# Reshaping a minibinder for a Fodinibius DUF4296 protein

The starting design is a 94-residue minibinder that lays its second and third helices against a helical surface of a DUF4296 domain-containing protein from Fodinibius. Every structure and binding outcome here is computed, not measured.

Target sequence: MKWLSLLIFLLLLSTSSCSENPSKPDQLIKEDKYIDLMVELQLVRSYGETNSLDSLTVDSLTDEIFQKYETTDSVFVQSHNYYQQFPEKQLSRIEKAIERLKMDQVSDTTKQDTTTN

Starting binder: SKKEKNLKEMKELLKELKKEEKELEKLFKELKGSKSPKDKSLIKAFKKAYKKVVDIKIGIKDDKKSKIILKKLIFFLREIIKAVKNFKEKEKQN

Structure prediction before any mutation:
Amino acid sequence: MKWLSLLIFLLLLSTSSCSENPSKPDQLIKEDKYIDLMVELQLVRSYGETNSLDSLTVDSLTDEIFQKYETTDSVFVQSHNYYQQFPEKQLSRIEKAIERLKMDQVSDTTKQDTTTN
Amino acid sequence: SKKEKNLKEMKELLKELKKEEKELEKLFKELKGSKSPKDKSLIKAFKKAYKKVVDIKIGIKDDKKSKIILKKLIFFLREIIKAVKNFKEKEKQN
């Protein structure tokens, strides 16, 4: 009897949890760094898949990116989950990431040696 | 031949991109014509992000560098789709 009453009370507390403003994680990556991380992480993934790099090499490259930005995979995931809860602003962040992607492709001079003769 | 393999992989990636574009088109039609200020603001932000995808897509050629670019575009197009889906889910909860 007492335990059932406690469970009902806990369930009521759970159902009254209505949040219009998502909680900011303690270690939120700043928006500009977050956008840069999205671009660089996807570059490693796309490059690794296209060049058939093994998973250990891709993981090592990914870890180097997190170290460069002085963050971790866990903190990036928490920041990503937070930013995704603001769809309009997230679309703006994606727009900026794609613009950064375009500039990275222009500056990439690792063209294949198909025309060096 | 390496050229034939690369062209086949590019065609498969373009087909994958088209699939994601169709999904986004479906989601957009469900928002189109709404008078809600939130829906209009989301549509404006979506159009800006998608325009960037189209600008890069137009420049894609049949080479290995283009496969990398196309994979990145597919990723960001999926992120656009997620943002639109998250918006629609939040509207249902309200």

Helix 2 follows the target from Pro87 to Lys102. Helix 3 runs from the target's Thr50 and Asn51, across a hydrophobic patch around Ile94, to Gln84 and Gln85. Each candidate modifies the incumbent, the best design so far, and is compared with it.

## Valine in place of Ile68

How does valine in place of the binder's Ile68 rate for binding?

Prediction: Very harmful, most likely. In helix 3, isoleucine rests against the target's Tyr47 and Thr50. Valine is one carbon smaller and may fill that space poorly, but the model cannot place this binder reliably.

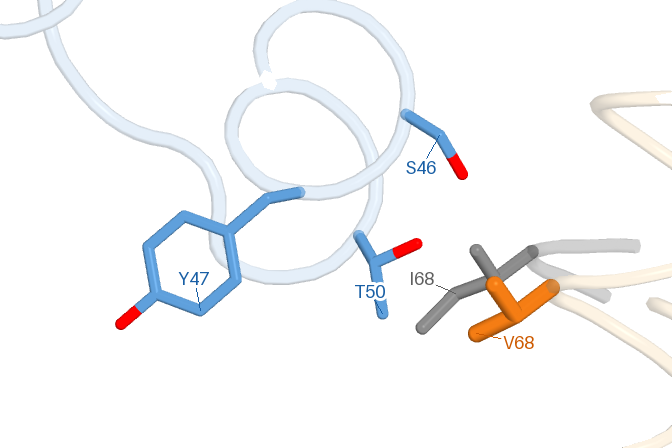
Valine (orange) in place of Ile68 (gray), with target residues Ser46, Tyr47 and Thr50 (blue). Only one of the repeated predictions is pictured each time, with dashes for its possible hydrogen bonds; the description keeps to bonds found in a majority of the models.

## Histidine in place of Lys71, asparagine in place of Lys90

Do these two helix 3 substitutions make a better binder?

Prediction: No, a much worse one. Lys71 originally forms a salt bridge with the target's Glu49, while Lys90 hydrogen-bonds to the backbone of its Gln85. Both replacements are shorter, but no dependable complex emerges, and neither can be singled out.

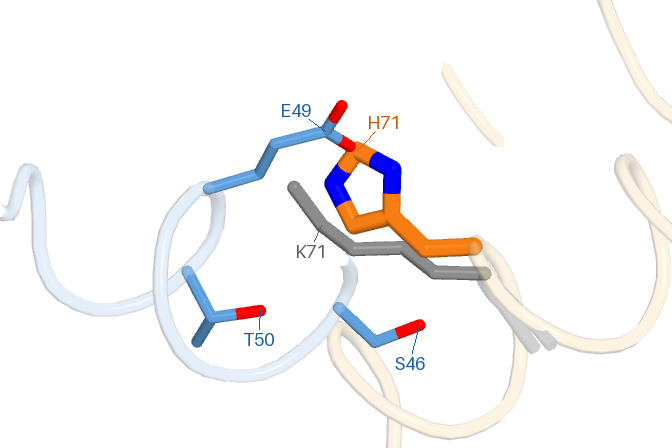
Histidine in place of Lys71, near target Ser46, Glu49 and Thr50.

## Glutamate in place of Lys64, phenylalanine in place of Leu73

With this pair in helix 3, how does the binder compare with the incumbent?

Prediction: It binds far worse. Lys64 meets the target's Thr50 and hydrogen-bonds to its Asn51, while Leu73 only grazes its Leu101. The docking becomes uncertain, and either the reversed charge or the added bulk could be responsible.

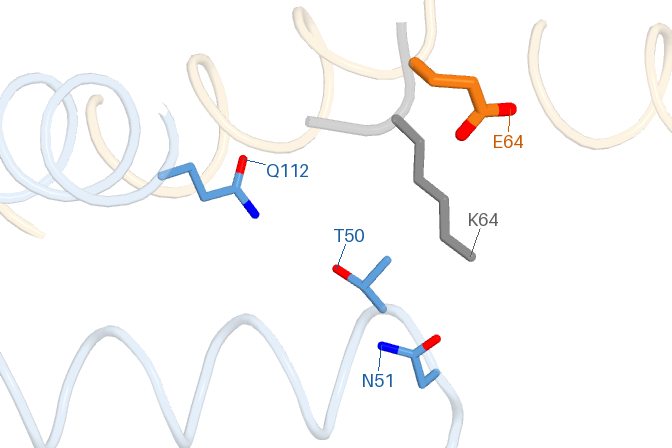
Glutamate in place of Lys64, near target Thr50 and Asn51.

## Leucine in place of Phe46, isoleucine in place of Phe76

Say we swap both of these binder rings for aliphatic side chains. Gain, loss, or no real change?

Prediction: A large loss. Phe46, in helix 2, merely brushes the target's Leu91. Phe76, in helix 3, nestles among its Met38, Val39, Ile94, Ala97, Ile98 and Leu101. That makes Phe76 the likelier suspect, though the candidate yields no trustworthy arrangement to inspect.

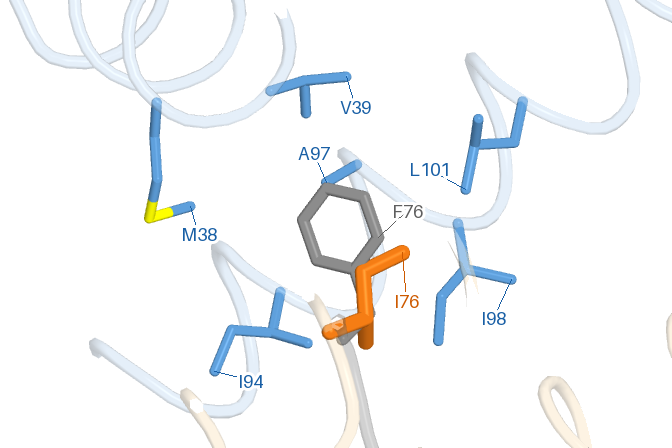
Isoleucine in place of Phe76, amid target Met38, Val39, Ile94, Ala97, Ile98 and Leu101.

## Isoleucine in place of Phe76

How does isoleucine in place of Phe76 rate on its own?

Prediction: Very harmful, most likely. This substitution alone leaves the binder without a convincing fit. Isoleucine is hydrophobic too, so the target's pocket probably needs the ring's size and flat shape.

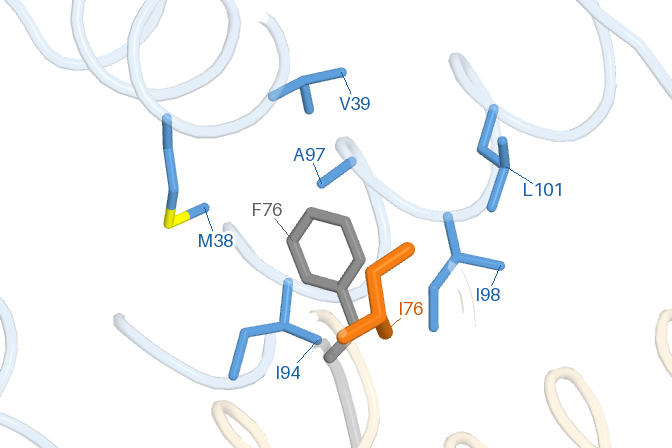
Isoleucine in place of Phe76, facing target Met38, Val39, Ile94, Ala97, Ile98 and Leu101.

## Glutamine in place of Lys90

Does glutamine in place of the binder's Lys90 improve binding?

Prediction: Yes, it does. Late in helix 3, glutamine keeps the hydrogen bond to the target's Gln85 backbone and shifts its packing from Gln85 to Pro87. A neutral amide may suit that uncharged spot while still reaching the backbone. This candidate becomes the incumbent.

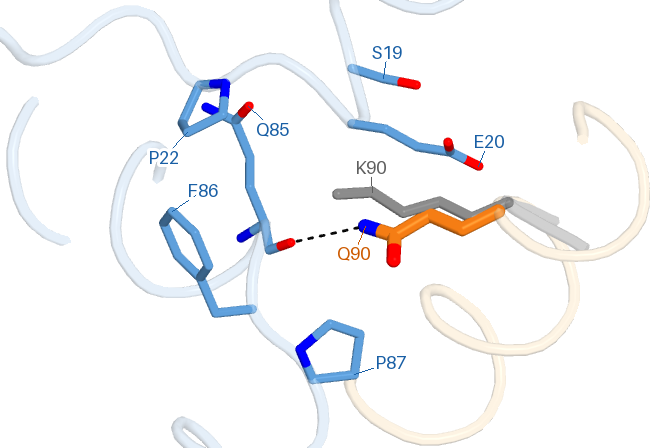
Glutamine in place of Lys90, beside target Gln85, Phe86 and Pro87.

## Valine in place of Ile68, alongside Gln90

Following valine in place of Ile68, how does the binder compare with the new incumbent?

Prediction: It binds worse. Isoleucine here contacts the target's Thr50, and valine contacts both Ser46 and Thr50, so lost partners do not explain the decline. Valine's smaller volume or weaker preference for helices might.

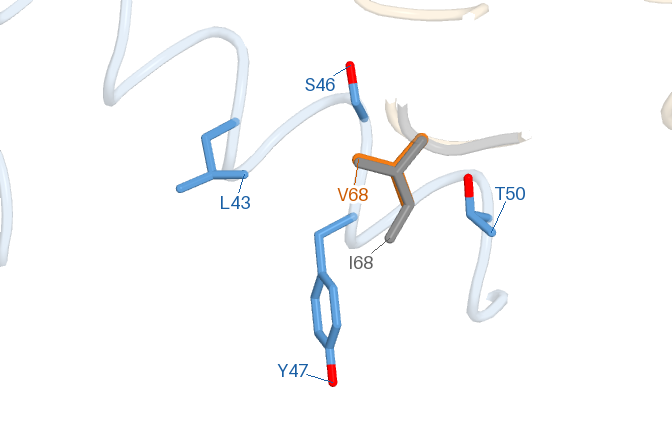
Valine in place of Ile68, near target Ser46, Tyr47 and Thr50.

## Lysine in place of Ser41, methionine in place of Phe46

Say we build both into helix 2. Does binding gain, lose, or hold steady?

Prediction: It gains. Serine makes only marginal contact with the target's Glu88 in the incumbent, whereas the longer, positive lysine lies against that acidic residue. Methionine, like phenylalanine, just skims the target's Leu91. The credit cannot be divided, and both substitutions carry forward.

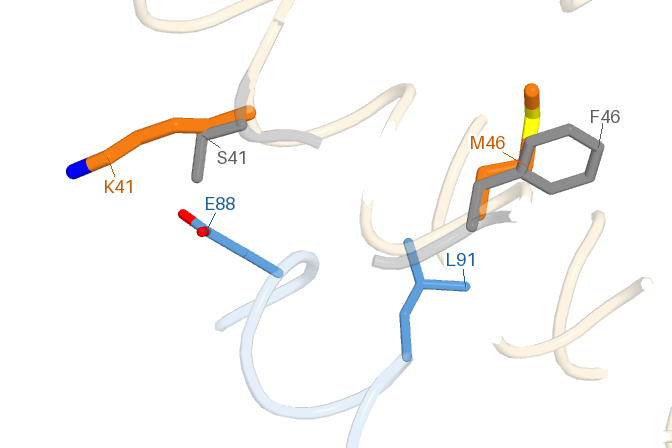
Lysine in place of Ser41 and methionine in place of Phe46, with target Glu88 and Leu91.

## Serine in place of Lys67

How does serine in place of the binder's Lys67 rate?

Prediction: Neutral, most likely. The short serine gives up most of this helix 3 position's contact with the target's Thr50. The binder's Lys71 gains a hydrogen bond to that threonine, perhaps compensating. The incumbent stays.

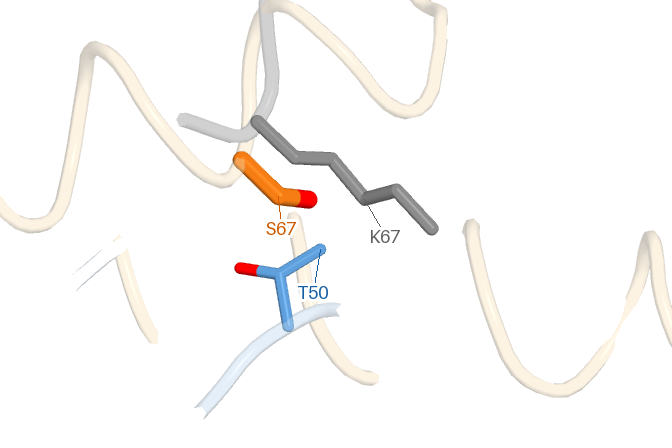
Serine in place of Lys67, next to target Thr50.

## Tyrosine in place of Ile56, methionine in place of Glu79

Do these substitutions, in helices 2 and 3 respectively, make a better binder?

Prediction: No, a far worse one. Tyrosine trades the target's Ile98 for Gln105, and methionine adds the target's Met38 to an existing Ile94 contact. Meanwhile, the binder's Phe76 loses Met38 and Val39, and its Lys71 comes off Ser46. Either newcomer may be crowding helix 3 out of position.

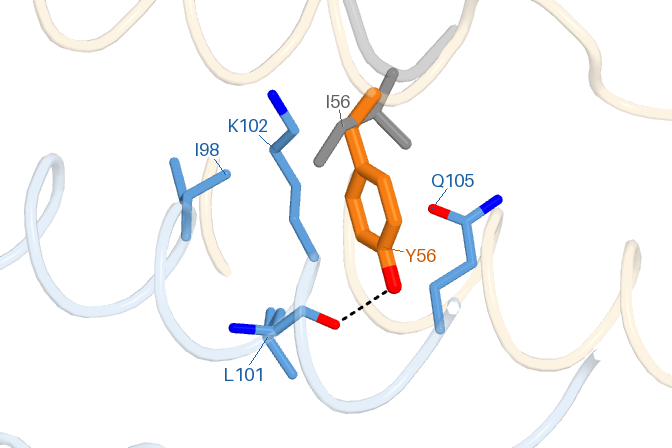
Tyrosine in place of Ile56, near target Ile98, Leu101, Lys102 and Gln105.

## Threonine in place of Lys71

With threonine in place of Lys71, how does the binder compare?

Prediction: It binds worse than the incumbent. Threonine stays against the target's Ser46 and gains a backbone hydrogen bond with Gln42, but loses the Thr50 contact and the Glu49 salt bridge. It is probably too short to engage that glutamate.

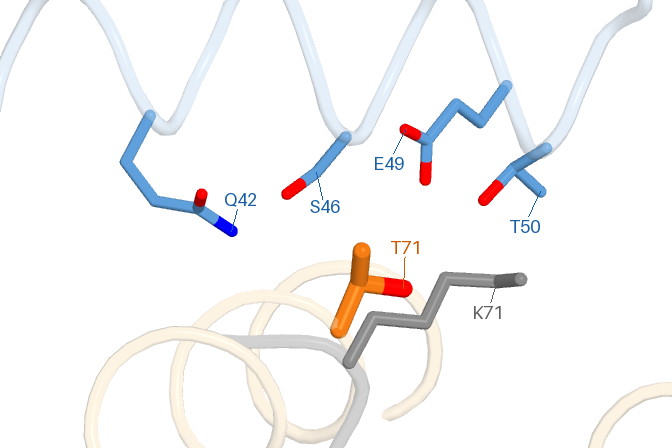
Threonine in place of Lys71, with target Gln42, Ser46, Glu49 and Thr50.

## Valine in place of Lys72

Say we put valine in place of the binder's Lys72. Gain, loss, or no real change?

Prediction: Gain. Both side chains reach from helix 3 to the target's Gln42, Leu43 and Leu101, but valine plausibly avoids the cost of holding a charge between leucines. The target's Leu101 also gains contact with the binder's Ile69 and loses it with Phe76. Val72 joins the incumbent.

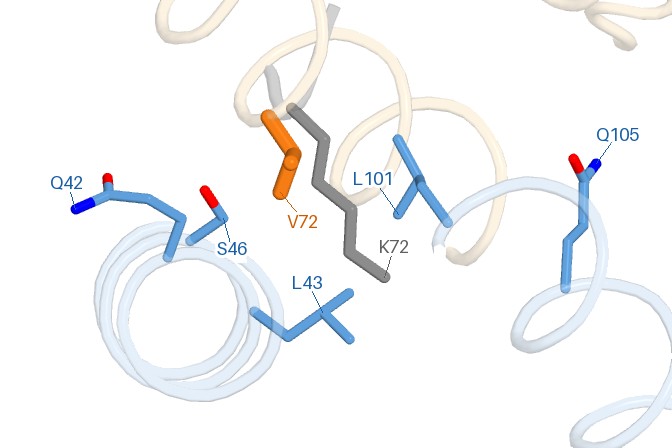
Valine in place of Lys72, among target Gln42, Leu43 and Leu101.

## Isoleucine in place of Phe75

How does isoleucine in place of the binder's Phe75 rate?

Prediction: Neutral, most likely. Either residue leans from helix 3 onto the target's Gln42, so the ring seems dispensable. New backbone hydrogen bonds to the target's Lys102 and Gln105 may offset lost packing of the binder's Leu42 on Pro87 and Phe76 on Ile94. Phe75 stays.

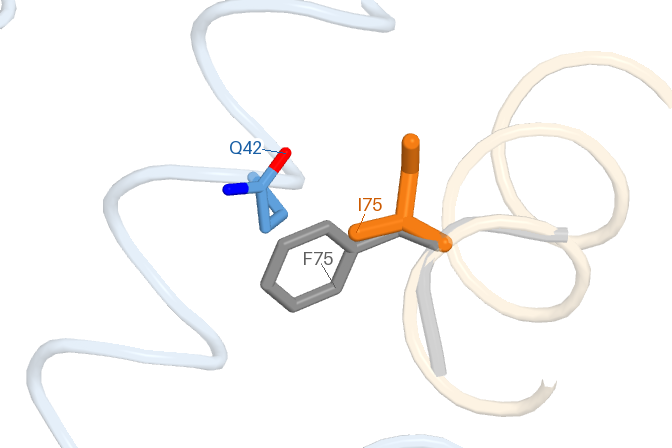
Isoleucine in place of Phe75, against target Gln42.

## Leucine in place of Ile68

Does leucine in place of Ile68 make a better binder?

Prediction: No, it is about the same. Leucine holds the target's Ser46 and Tyr47 while letting go of Thr50. It matches isoleucine's volume, which may be why it is tolerated where valine is not. Ile68 remains.

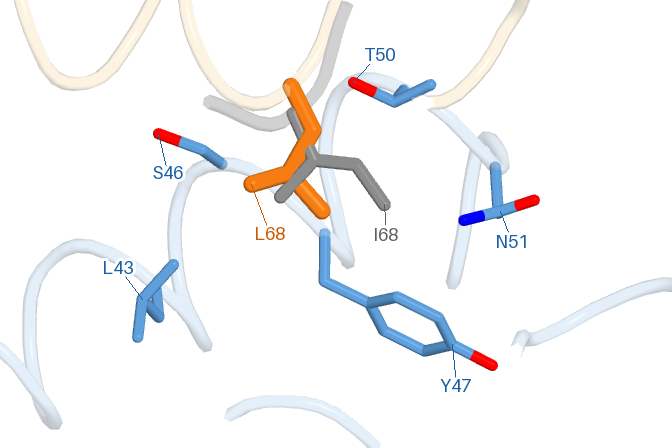
Leucine in place of Ile68, beside target Ser46, Tyr47 and Thr50.

## Arginine in place of Lys71

Following arginine in place of Lys71, how does the binder compare?

Prediction: It binds comparably. Arginine, also long and positive, preserves the salt bridge with the target's Glu49 and adds a hydrogen bond to Thr50. The binder's Ile69 slips off the target's Leu101, and the incumbent stands.

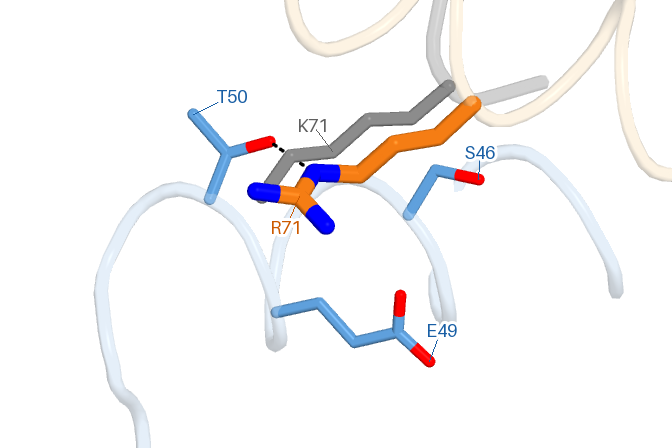
Arginine in place of Lys71, with target Ser46, Glu49 and Thr50.

## Phenylalanine in place of Leu42 and of Lys64

Say we give the binder both rings. Does binding rise, fall, or stay level?

Prediction: No real change. In helix 2, Phe42 covers the target's Pro87, Glu88 and Leu91, as leucine does. Phe64 keeps the target's Thr50 but cannot hydrogen-bond to Asn51. A new salt bridge from the binder's Lys41 to Glu88 may help balance that. Neither ring is kept.

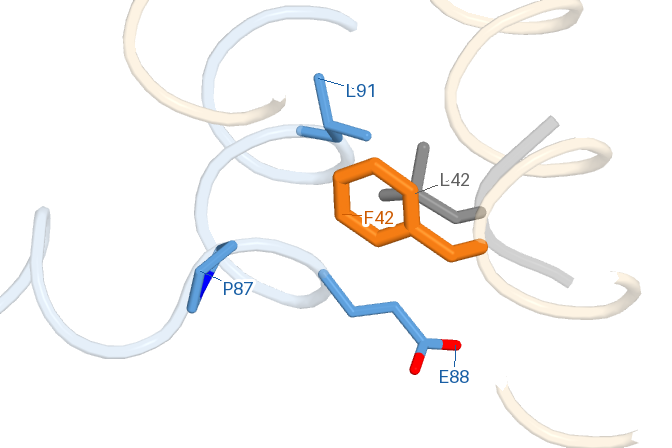
Phenylalanine in place of Leu42, over target Pro87, Glu88 and Leu91.

## Histidine in place of Lys71

How does histidine in place of Lys71 rate by itself?

Prediction: Neutral, most likely. The salt bridge goes, yet histidine, unlike threonine, still touches the target's Glu49, suggesting that reach matters more than charge. This casts suspicion on Asn90 in the earlier pair, although the surrounding design has changed since. Lys71 stays.

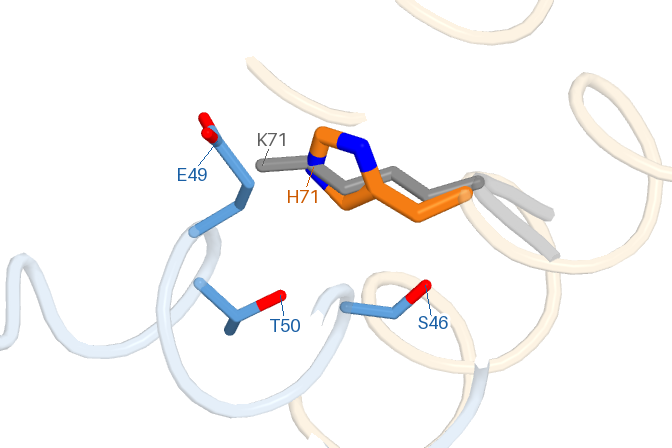
Histidine in place of Lys71, near target Ser46, Glu49 and Thr50.

## Glutamine in place of Lys41

Does glutamine in place of Lys41 make a better binder?

Prediction: No, it is much the same. Glutamine scarcely reaches the target's Glu88, so lysine's contact appears unnecessary. Met46 may have contributed to the earlier gain, but it is not tested alone. Lys41 remains.

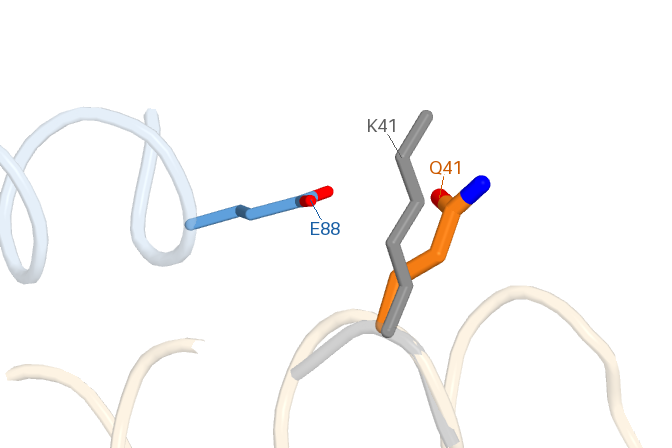
Glutamine in place of Lys41, beside target Glu88.

## Arginine in place of Lys52

With arginine in place of Lys52, how does the binder compare with the incumbent?

Prediction: It binds comparably. From helix 2, both residues lie along the target's Glu95 and Ile98 and pair with Glu99. Arginine also forms a salt bridge with Glu95, perhaps worth little where water competes for the charges. Lys52 stays.

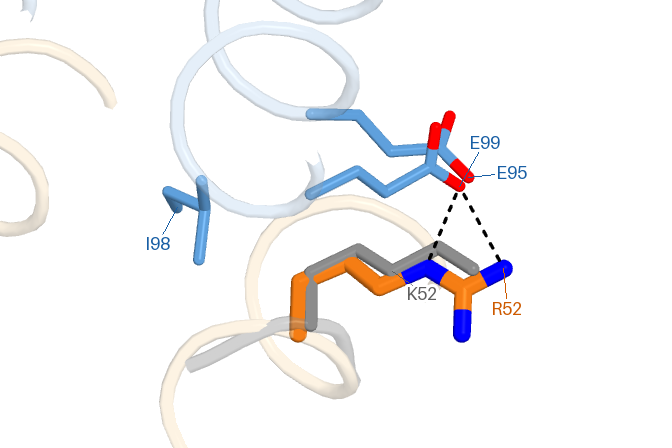
Arginine in place of Lys52, with target Glu95, Ile98 and Glu99.

## The best design

The overall best carries Lys41, Met46, Val72 and Gln90. It is predicted to bind far better than the starting design, with a confidently modelled interface.

Final binder: SKKEKNLKEMKELLKELKKEEKELEKLFKELKGSKSPKDKKLIKAMKKAYKKVVDIKIGIKDDKKSKIILKVLIFFLREIIKAVKNFKEQEKQN

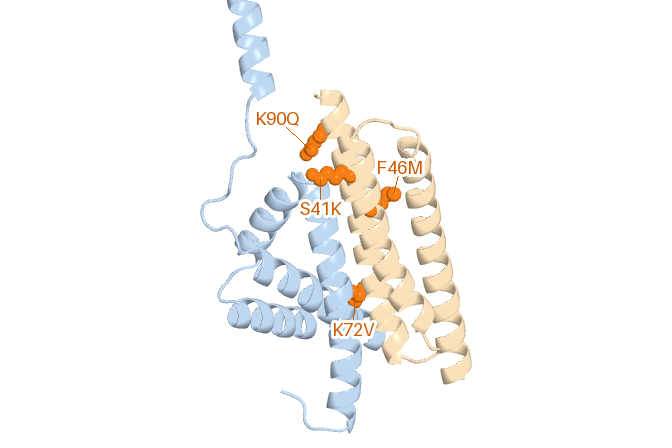
The final complex, with the target pale blue, the binder pale orange and the changed side chains as orange spheres.

## What this target wants

The predictions favor a hydrophobic center on helix 3. That means phenylalanine at binder position 76, filling the pocket around the target's Met38, Val39 and Ile98. It also means valine over lysine at 72, and isoleucine or leucine at 68. The binder's Leu42, Ile56 and Ile80 extend the nonpolar contact.

Toward the edges, they favor glutamine at binder position 90, bonding to the target's Gln85 backbone, and a side chain at 71 that reaches its Glu49. Lysine and arginine serve equally at 52, opposite the target's Glu99. Binder positions 41, 67 and 75 tolerate the alternatives tried, and extra polar bonds do not reliably improve predicted binding.

The models argue against isoleucine at 76, valine at 68 and threonine at 71. They also disfavor Tyr56 with Met79, Glu64 with Phe73, and His71 with Asn90, though those verdicts apply only to the pairs.